How do you grip a mostly helical surface where acidic side chains sit right beside an exposed tryptophan, tyrosines and small alanines? Charged and nonpolar groups both lose water when covered, and they need different partners. That is the problem posed by this GNAT family N-acetyltransferase from Pseudomonadota. Nothing here is measured in a lab: structures and outcomes alike are computed.

Target: MEISLKVVDKSDWEEVVDLELHQEQSQYVASNAYSLAEAAYFDSCVPQAIYMGDKIAGFSMYECLEDQGKKGEYSLNRLMVDKNYQGKGVGRKALNSLITEISEKEGFRRLTICYKPENEVAGKFYKSVGFQEIGVDEDGEMIAEIKI

Starting 93-residue minibinder: SEAEEALERLAAKIRRAMEITDPRQQYKEIVALVALYAKYHPDDGGRIIKVVRELAKEASSKPGKLVLEFISAEDLKELFRARDEYIEEKVDQ

In silico complex, binder last:
Amino acid sequence: MEISLKVVDKSDWEEVVDLELHQEQSQYVASNAYSLAEAAYFDSCVPQAIYMGDKIAGFSMYECLEDQGKKGEYSLNRLMVDKNYQGKGVGRKALNSLITEISEKEGFRRLTICYKPENEVAGKFYKSVGFQEIGVDEDGEMIAEIKI
Amino acid sequence: SEAEEALERLAAKIRRAMEITDPRQQYKEIVALVALYAKYHPDDGGRIIKVVRELAKEASSKPGKLVLEFISAEDLKELFRARDEYIEEKVDQ
Repeated sequence: MEISLKVVDKSDWEEVVDLELHQEQSQYVASNAYSLAEAAYFDSCVPQAIYMGDKIAGFSMYECLEDQGKKGEYSLNRLMVDKNYQGKGVGRKALNSLITEISEKEGFRRLTICYKPENEVAGKFYKSVGFQEIGVDEDGEMIAEIKI
Repeated sequence: SEAEEALERLAAKIRRAMEITDPRQQYKEIVALVALYAKYHPDDGGRIIKVVRELAKEASSKPGKLVLEFISAEDLKELFRARDEYIEEKVDQ
């Protein structure tokens, strides 16, 4: 199984918007349309379609934090895999590719992600690709980071 | 035509968004869809407005009807207002 990441553009934005999560997942997650509209307003956001071969299987978005005074720092704001492509390792391969792409940027210092502390599945997943938990923030979210 | 097909797909996406029961989430989704179409079809403003007006007639009693009738650049600013306030608070220096 081969995956690649491509910045969303005119050719694939509609398909990205139409990607689906299971109903119980979708109630609490920003939609892909909202994320893409956000990226249209903030040049620091990098929205990418996750391709499995020639099929779009997911979506991710990360943000460069330099305009917030945090040079060399990035956050992974979104990562989702379409319900019909879950359970195939797409999310892990995409996350590893994202970490490689971001950590190889000149001046890279830090990549962060946030998740609910009680979500042990997410916590184990992010730790398995190199994130280290550093504590719970004021909003009750676990913060994890890679500083390589 | 290709333009009509793209507008039919936009209409279908907005109809799905109108099924969202939380009015704030419905508003966010509809405004985002219109913004994205306008981004990728910058010369189709009149056609977008026509589609939105037709869907507003279908919506008759749904909470999103007013949004469909009065979508504007100000709606985009409102969509992202909270993020701008957060960024201002986090600026050190």

Each variant is built on the template, meaning the best design so far. All changes are in the binder.

## Variant 1

Computed against the template, Tyr40 to Glu with Arg83 to Lys is strongly negative for binding. Tyr40, on helix 2, lies against target Asp9, Lys10 and Trp13. Glu loses Asp9 and the binder shifts, plausibly because a broad ring gives way to a charge near another acid. Position 83 makes no lasting contact.

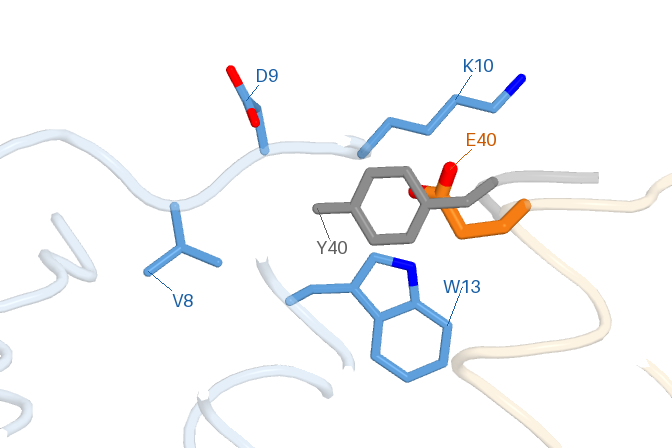
Tyr40 to Glu near target Asp9, Lys10 and Trp13, with the old side chain gray, the new one orange and the target blue. The close-ups each come from a single predicted structure, whose polar contacts are dashed; the description keeps to bonds found in a majority of the models.

## Variant 2

It would seem that Arg83 to Ile with Lys90 to Ile leaves predicted affinity about where it was. These loop and helix 6 positions engage the target neither before nor after, so the template stays.

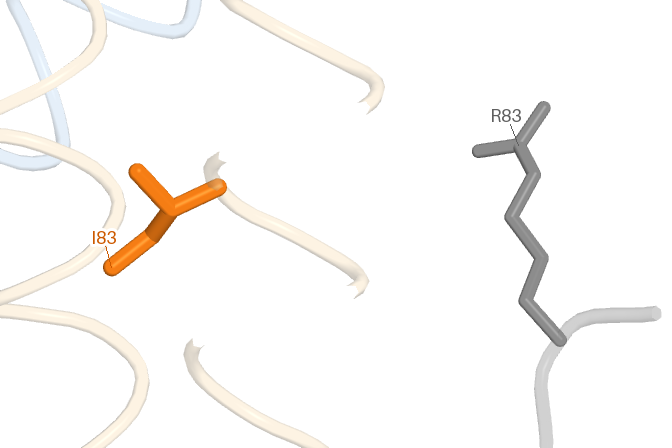
Arg83 to Ile, with the old binder overlaid on the new pose and no target residue close enough to draw.

## Variant 3

Carrying Lys13 to Asn and Lys28 to Arg, the binder is predicted to bind far worse, with no reliable placement. Lys13, on helix 1, forms salt bridges with target Glu14 and Asp18, which a short, neutral Asn cannot do. Lys28 rests on target Tyr34, so either change could matter.

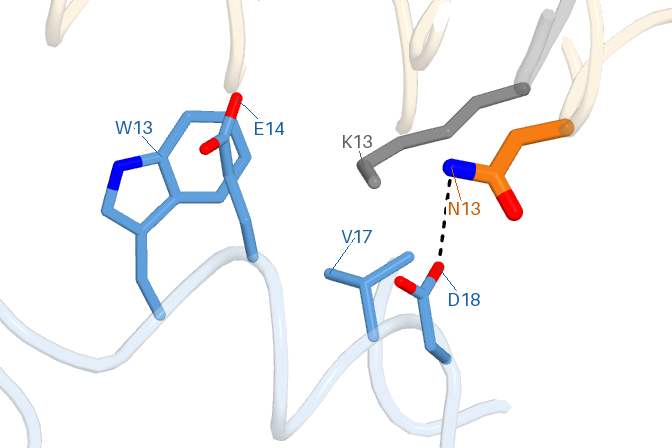
Lys13 to Asn near target Glu14, Val17 and Asp18.

## Variant 4

The variant with Ala32 to Tyr, Leu36 to Gln and Phe80 to Leu shows much poorer predicted binding. No dependable complex emerges, and three nonpolar contacts change at once. In the template, Ala32 meets target Ala33; Leu36 nestles among target Trp13, Ala33, Leu36 and Ala37; and Phe80 covers target Tyr34, Ala37 and Tyr41.

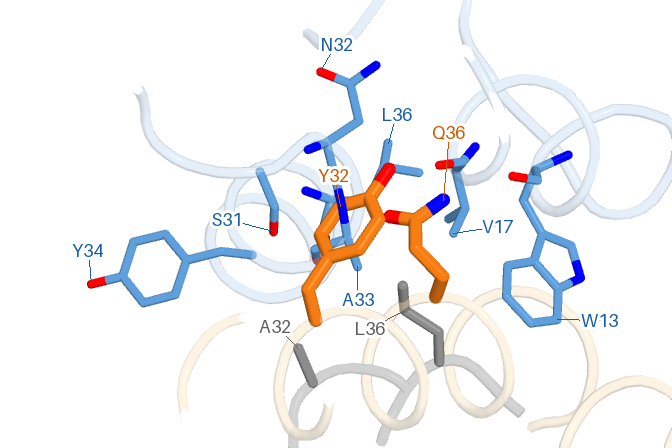
Leu36 to Gln and Ala32 to Tyr, overlaid on the earlier pose near target Trp13, Ala33, Tyr34 and Leu36.

## Variant 5

Set against the template, Glu29 to Arg with Arg83 to Ile gives inferior modelled binding. Glu29, on helix 2, hydrogen bonds to target Ser31; Arg merely leans on it, and the binder moves. Ile83 was tolerated in variant 2, making position 29 the likelier cause.

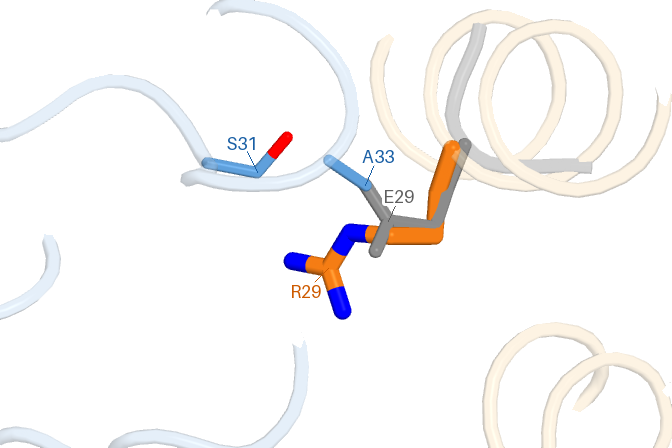
Glu29 to Arg near target Ser31 and Ala33.

## Variant 6

Lys13 to Tyr with Leu36 to Gln computes as strongly negative for binding. The model cannot settle on a complex. Tyr lacks the charge for the target's acids, and Gln puts an amide on a greasy patch; either could be responsible.

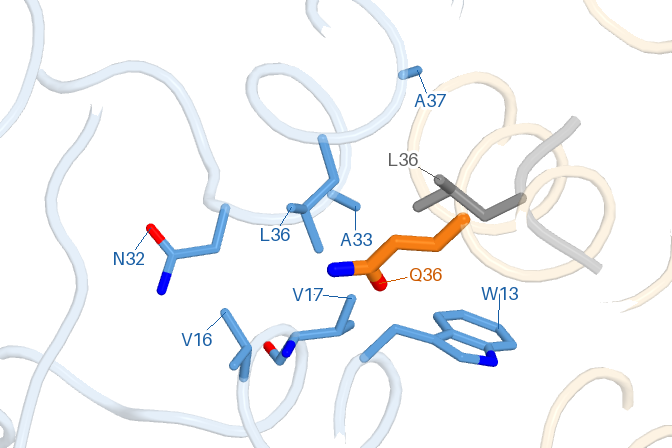
Leu36 to Gln, overlaid on the earlier pose near target Trp13, Ala33, Leu36 and Ala37.

## Variant 7

Together, Met18 to Leu, His41 to Tyr and Arg81 to Phe appear to leave predicted affinity higher. In the loop after helix 2, His41 only grazes target Lys10, while Tyr lies against it. Phe81, on helix 5, reaches target Phe42, where Arg had no partner. Position 18 remains out of contact.

Binder Tyr37 also gains packing and a hydrogen bond with target Glu14, and the backbone of binder Tyr40 bonds to target Lys10. Broader aromatic coverage may explain the gain, though no change is isolated. All three enter the template.

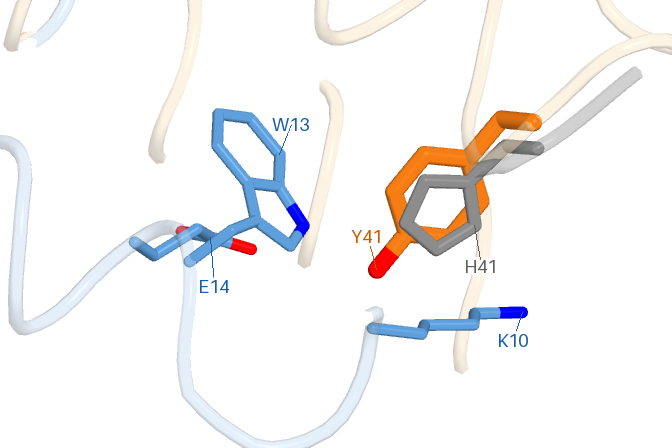
His41 to Tyr near target Lys10, Trp13 and Glu14.

## Variant 8

With Leu36 to Gln and Leu79 to Ile, the binder is expected to bind far worse than the new template. Gln hydrogen bonds to the backbone of target Leu36 but loses target Ala33 and Ala37, probably a poor exchange on a nonpolar surface. Ile79 lets go of target Tyr34, and binder Tyr37 loses its hydrogen bond.

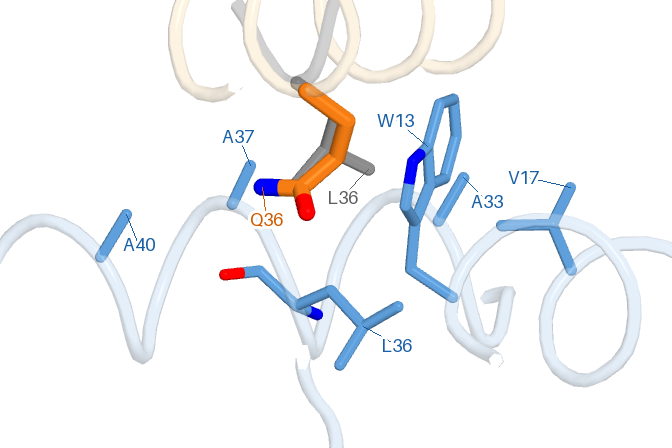
Leu36 to Gln near target Trp13, Ala33, Leu36 and Ala37.

## Variant 9

The Leu33 to Ala, Leu76 to Ile variant shows poorer modelled binding. Ile76 sits more fully on target Tyr41, but the shortened side chain at 33 no longer reaches target Ala33. Binder Lys13 and Arg16 also lose their salt bridges to target Asp18, which may outweigh the added packing.

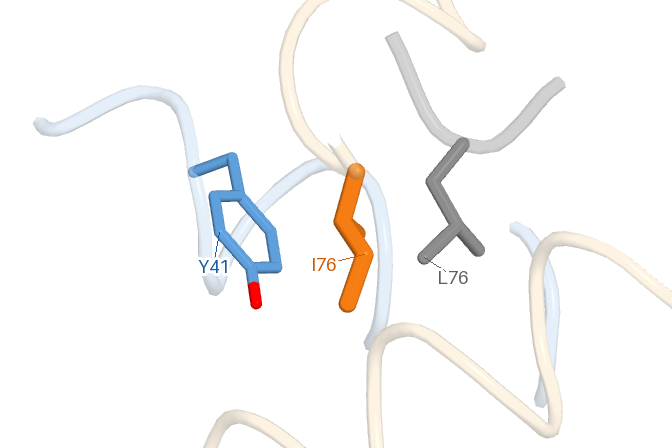
Leu76 to Ile beside target Tyr41.

## Variant 10

Compared with the template, Gln25 to Tyr with Leu36 to Tyr gives far inferior predicted binding. There is no trustworthy arrangement to inspect. Gln25 only brushes target Ser26, whereas Leu36 is central, so I suspect the ring fits poorly at 36.

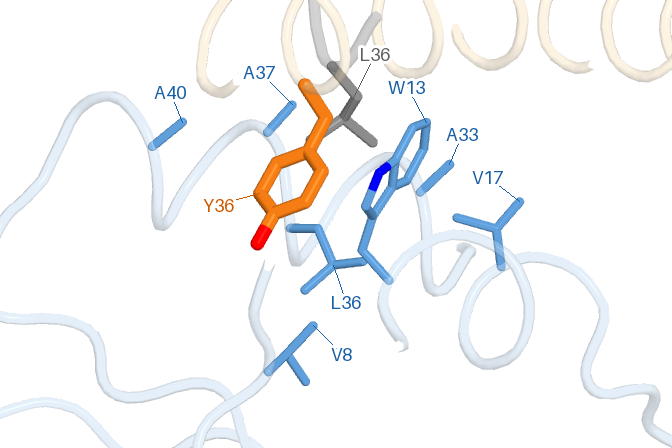
Leu36 to Tyr near target Trp13, Ala33, Leu36 and Ala37.

## Variant 11

Computed against the template, Ala35 to Gln with Val91 to Leu is essentially flat for binding. The longer Gln reaches from helix 2 to target Tyr41, while binder Leu79 loses target Tyr34, perhaps an even trade. Position 91 stays clear of the target. Neither change is kept.

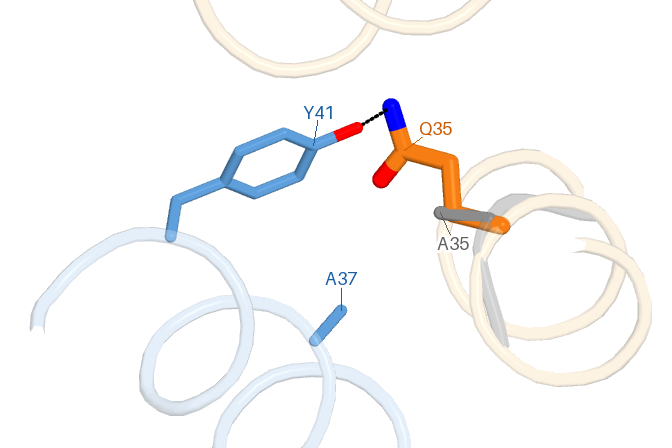
Ala35 to Gln near target Ala37 and Tyr41.

## Variant 12

It would seem that Lys13 to Arg, Arg16 to Lys and Tyr40 to Glu leave predicted affinity much lower. Arg13 preserves both salt bridges, while Lys16 pairs with target Glu20 instead of Asp18. Glu40 again loses target Asp9, along with the backbone bond to Lys10, echoing variant 1.

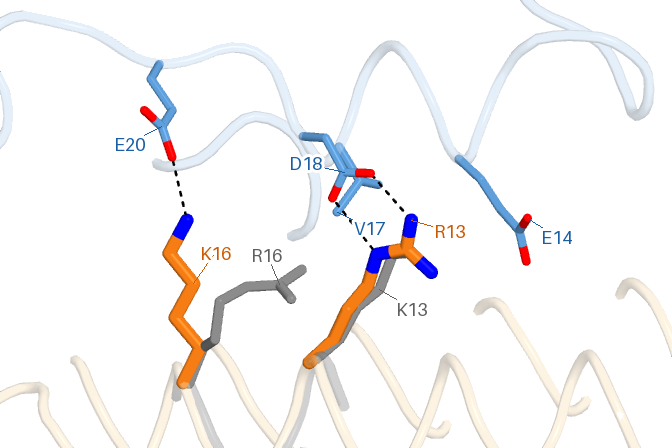
Lys13 to Arg and Arg16 to Lys near target Glu14, Asp18 and Glu20.

## Variant 13

Carrying Arg16 to His and Tyr40 to Asp, the binder is modelled to bind far worse. His16, shorter and mostly neutral, gives up target Asp18. Asp40 hydrogen bonds to target Trp13, but the ring's packing on Trp13 and Asp9 is gone. Both losses could contribute.

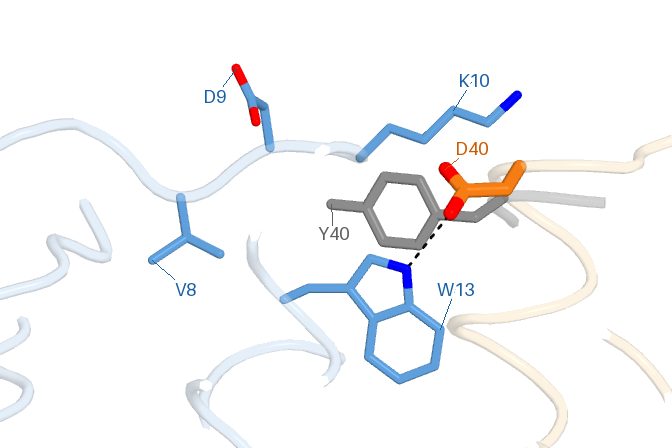
Tyr40 to Asp near target Asp9, Lys10 and Trp13.

## Variant 14

The variant with Tyr37 to Ile, Leu76 to Ala and Leu79 to Phe shows roughly unchanged predicted binding. Ile37 loses target Glu14 and scarcely reaches Trp13, but binder Leu10 now meets that tryptophan, possibly compensating. Phe79 keeps target Tyr34, and position 76 remains marginal. The template stands.

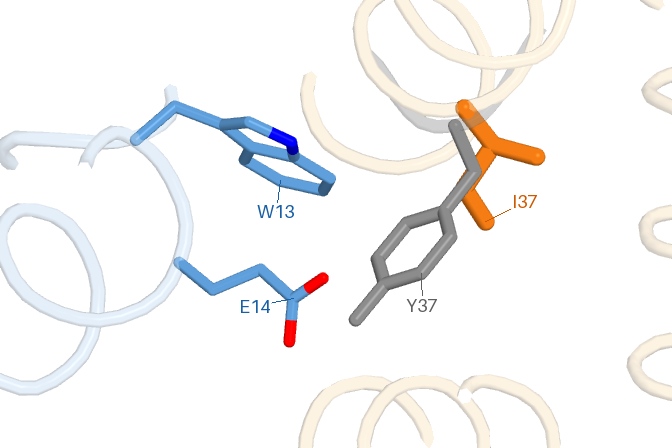
Tyr37 to Ile near target Trp13 and Glu14.

## Variant 15

Set against the template, Arg24 to Val with Lys77 to Arg gives superior predicted binding. Arg77, on helix 5, settles on target Tyr41, where Lys had no lasting contact; a flat guanidinium group suits an aromatic ring. Position 24 stays off the target, though an indirect effect is possible. Binder Leu79 and Phe80 each lose a contact, yet both changes join the template.

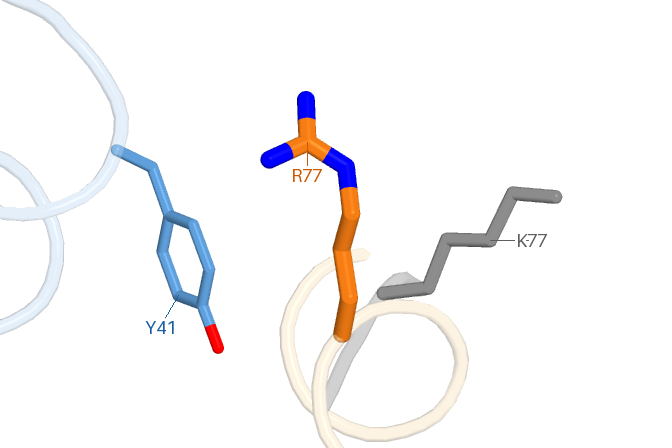
Lys77 to Arg beside target Tyr41.

## Variant 16

The combination of Leu33 to Ala, Leu36 to Tyr and Phe80 to Ala computes as strongly negative for binding. No credible complex results. Leu33 is peripheral in this template, but Ala80 removes the ring spanning target Tyr34, Ala37, Glu38 and Tyr41, and Tyr36 may crowd its patch.

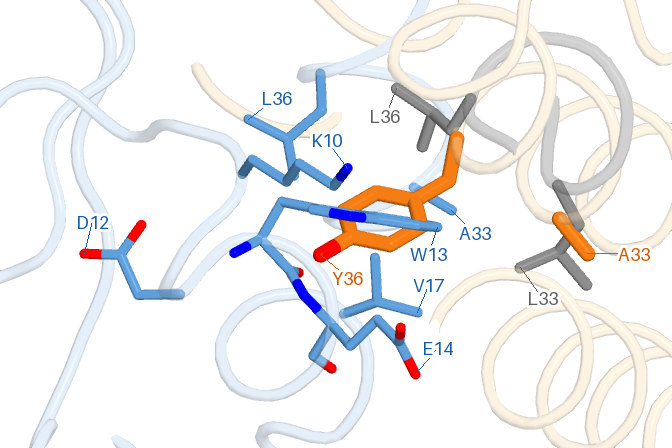
Leu36 to Tyr and Leu33 to Ala, overlaid on the earlier pose near target Trp13, Val17, Ala33 and Leu36.

## Variant 17

Lys13 to Arg with Asp92 to Asn seems to leave predicted affinity about where it was. Arg13 loses target Val17 but retains the bridges to Glu14 and Asp18, suggesting that either long cation serves. Position 92 is outside the interface. Neither change is adopted.

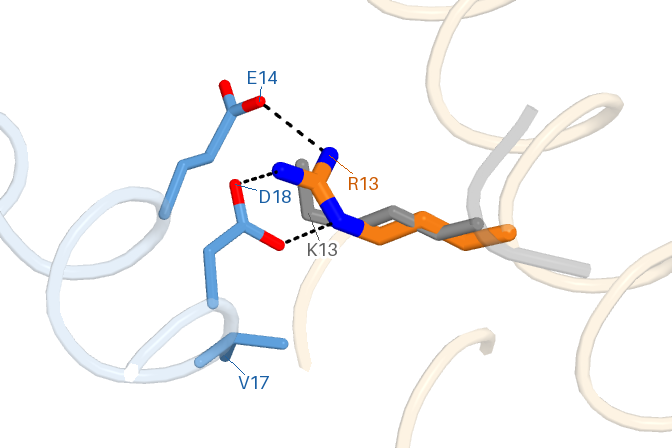
Lys13 to Arg near target Glu14, Val17 and Asp18.

## What this target wants

The best design is variant 15, predicted to bind far better than the start. It carries Met18 to Leu, Arg24 to Val, His41 to Tyr, Lys77 to Arg and Arg81 to Phe.

Final sequence: SEAEEALERLAAKIRRALEITDPVQQYKEIVALVALYAKYYPDDGGRIIKVVRELAKEASSKPGKLVLEFISAEDLRELFFARDEYIEEKVDQ

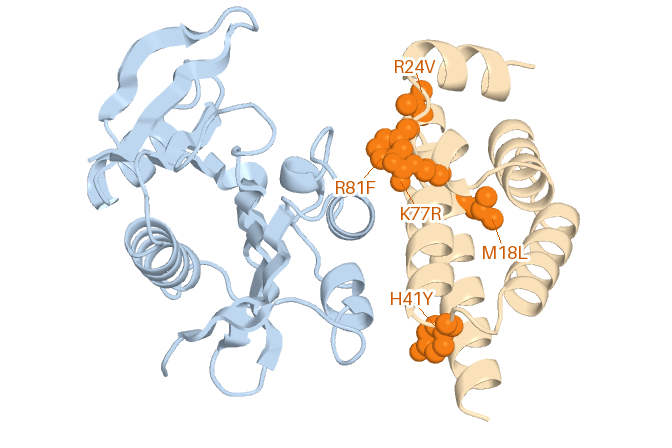
The final complex, with the target pale blue, the binder pale orange and side chains that differ from the start as orange spheres.

The predictions favor a nonpolar center, with binder Leu36 on the patch around target Trp13 and Ala37, and binder Tyr40 over target Asp9, Lys10 and Trp13. Alongside, binder Arg9, Lys13 (or Arg) and Arg16 supply long cations for target Glu14 and Asp18, and binder Glu29 accepts a hydrogen bond from target Ser31.

At the edges they favor flat side chains: binder Tyr41 on target Lys10, and binder Arg77, Phe80 and Phe81 around target Tyr34, Tyr41 and Phe42.

They disfavor Gln or Tyr at binder position 36, acids at 40, neutral residues at 13 and charge reversal at 29. Each came with other changes, so the repeated patterns are the firmest guide.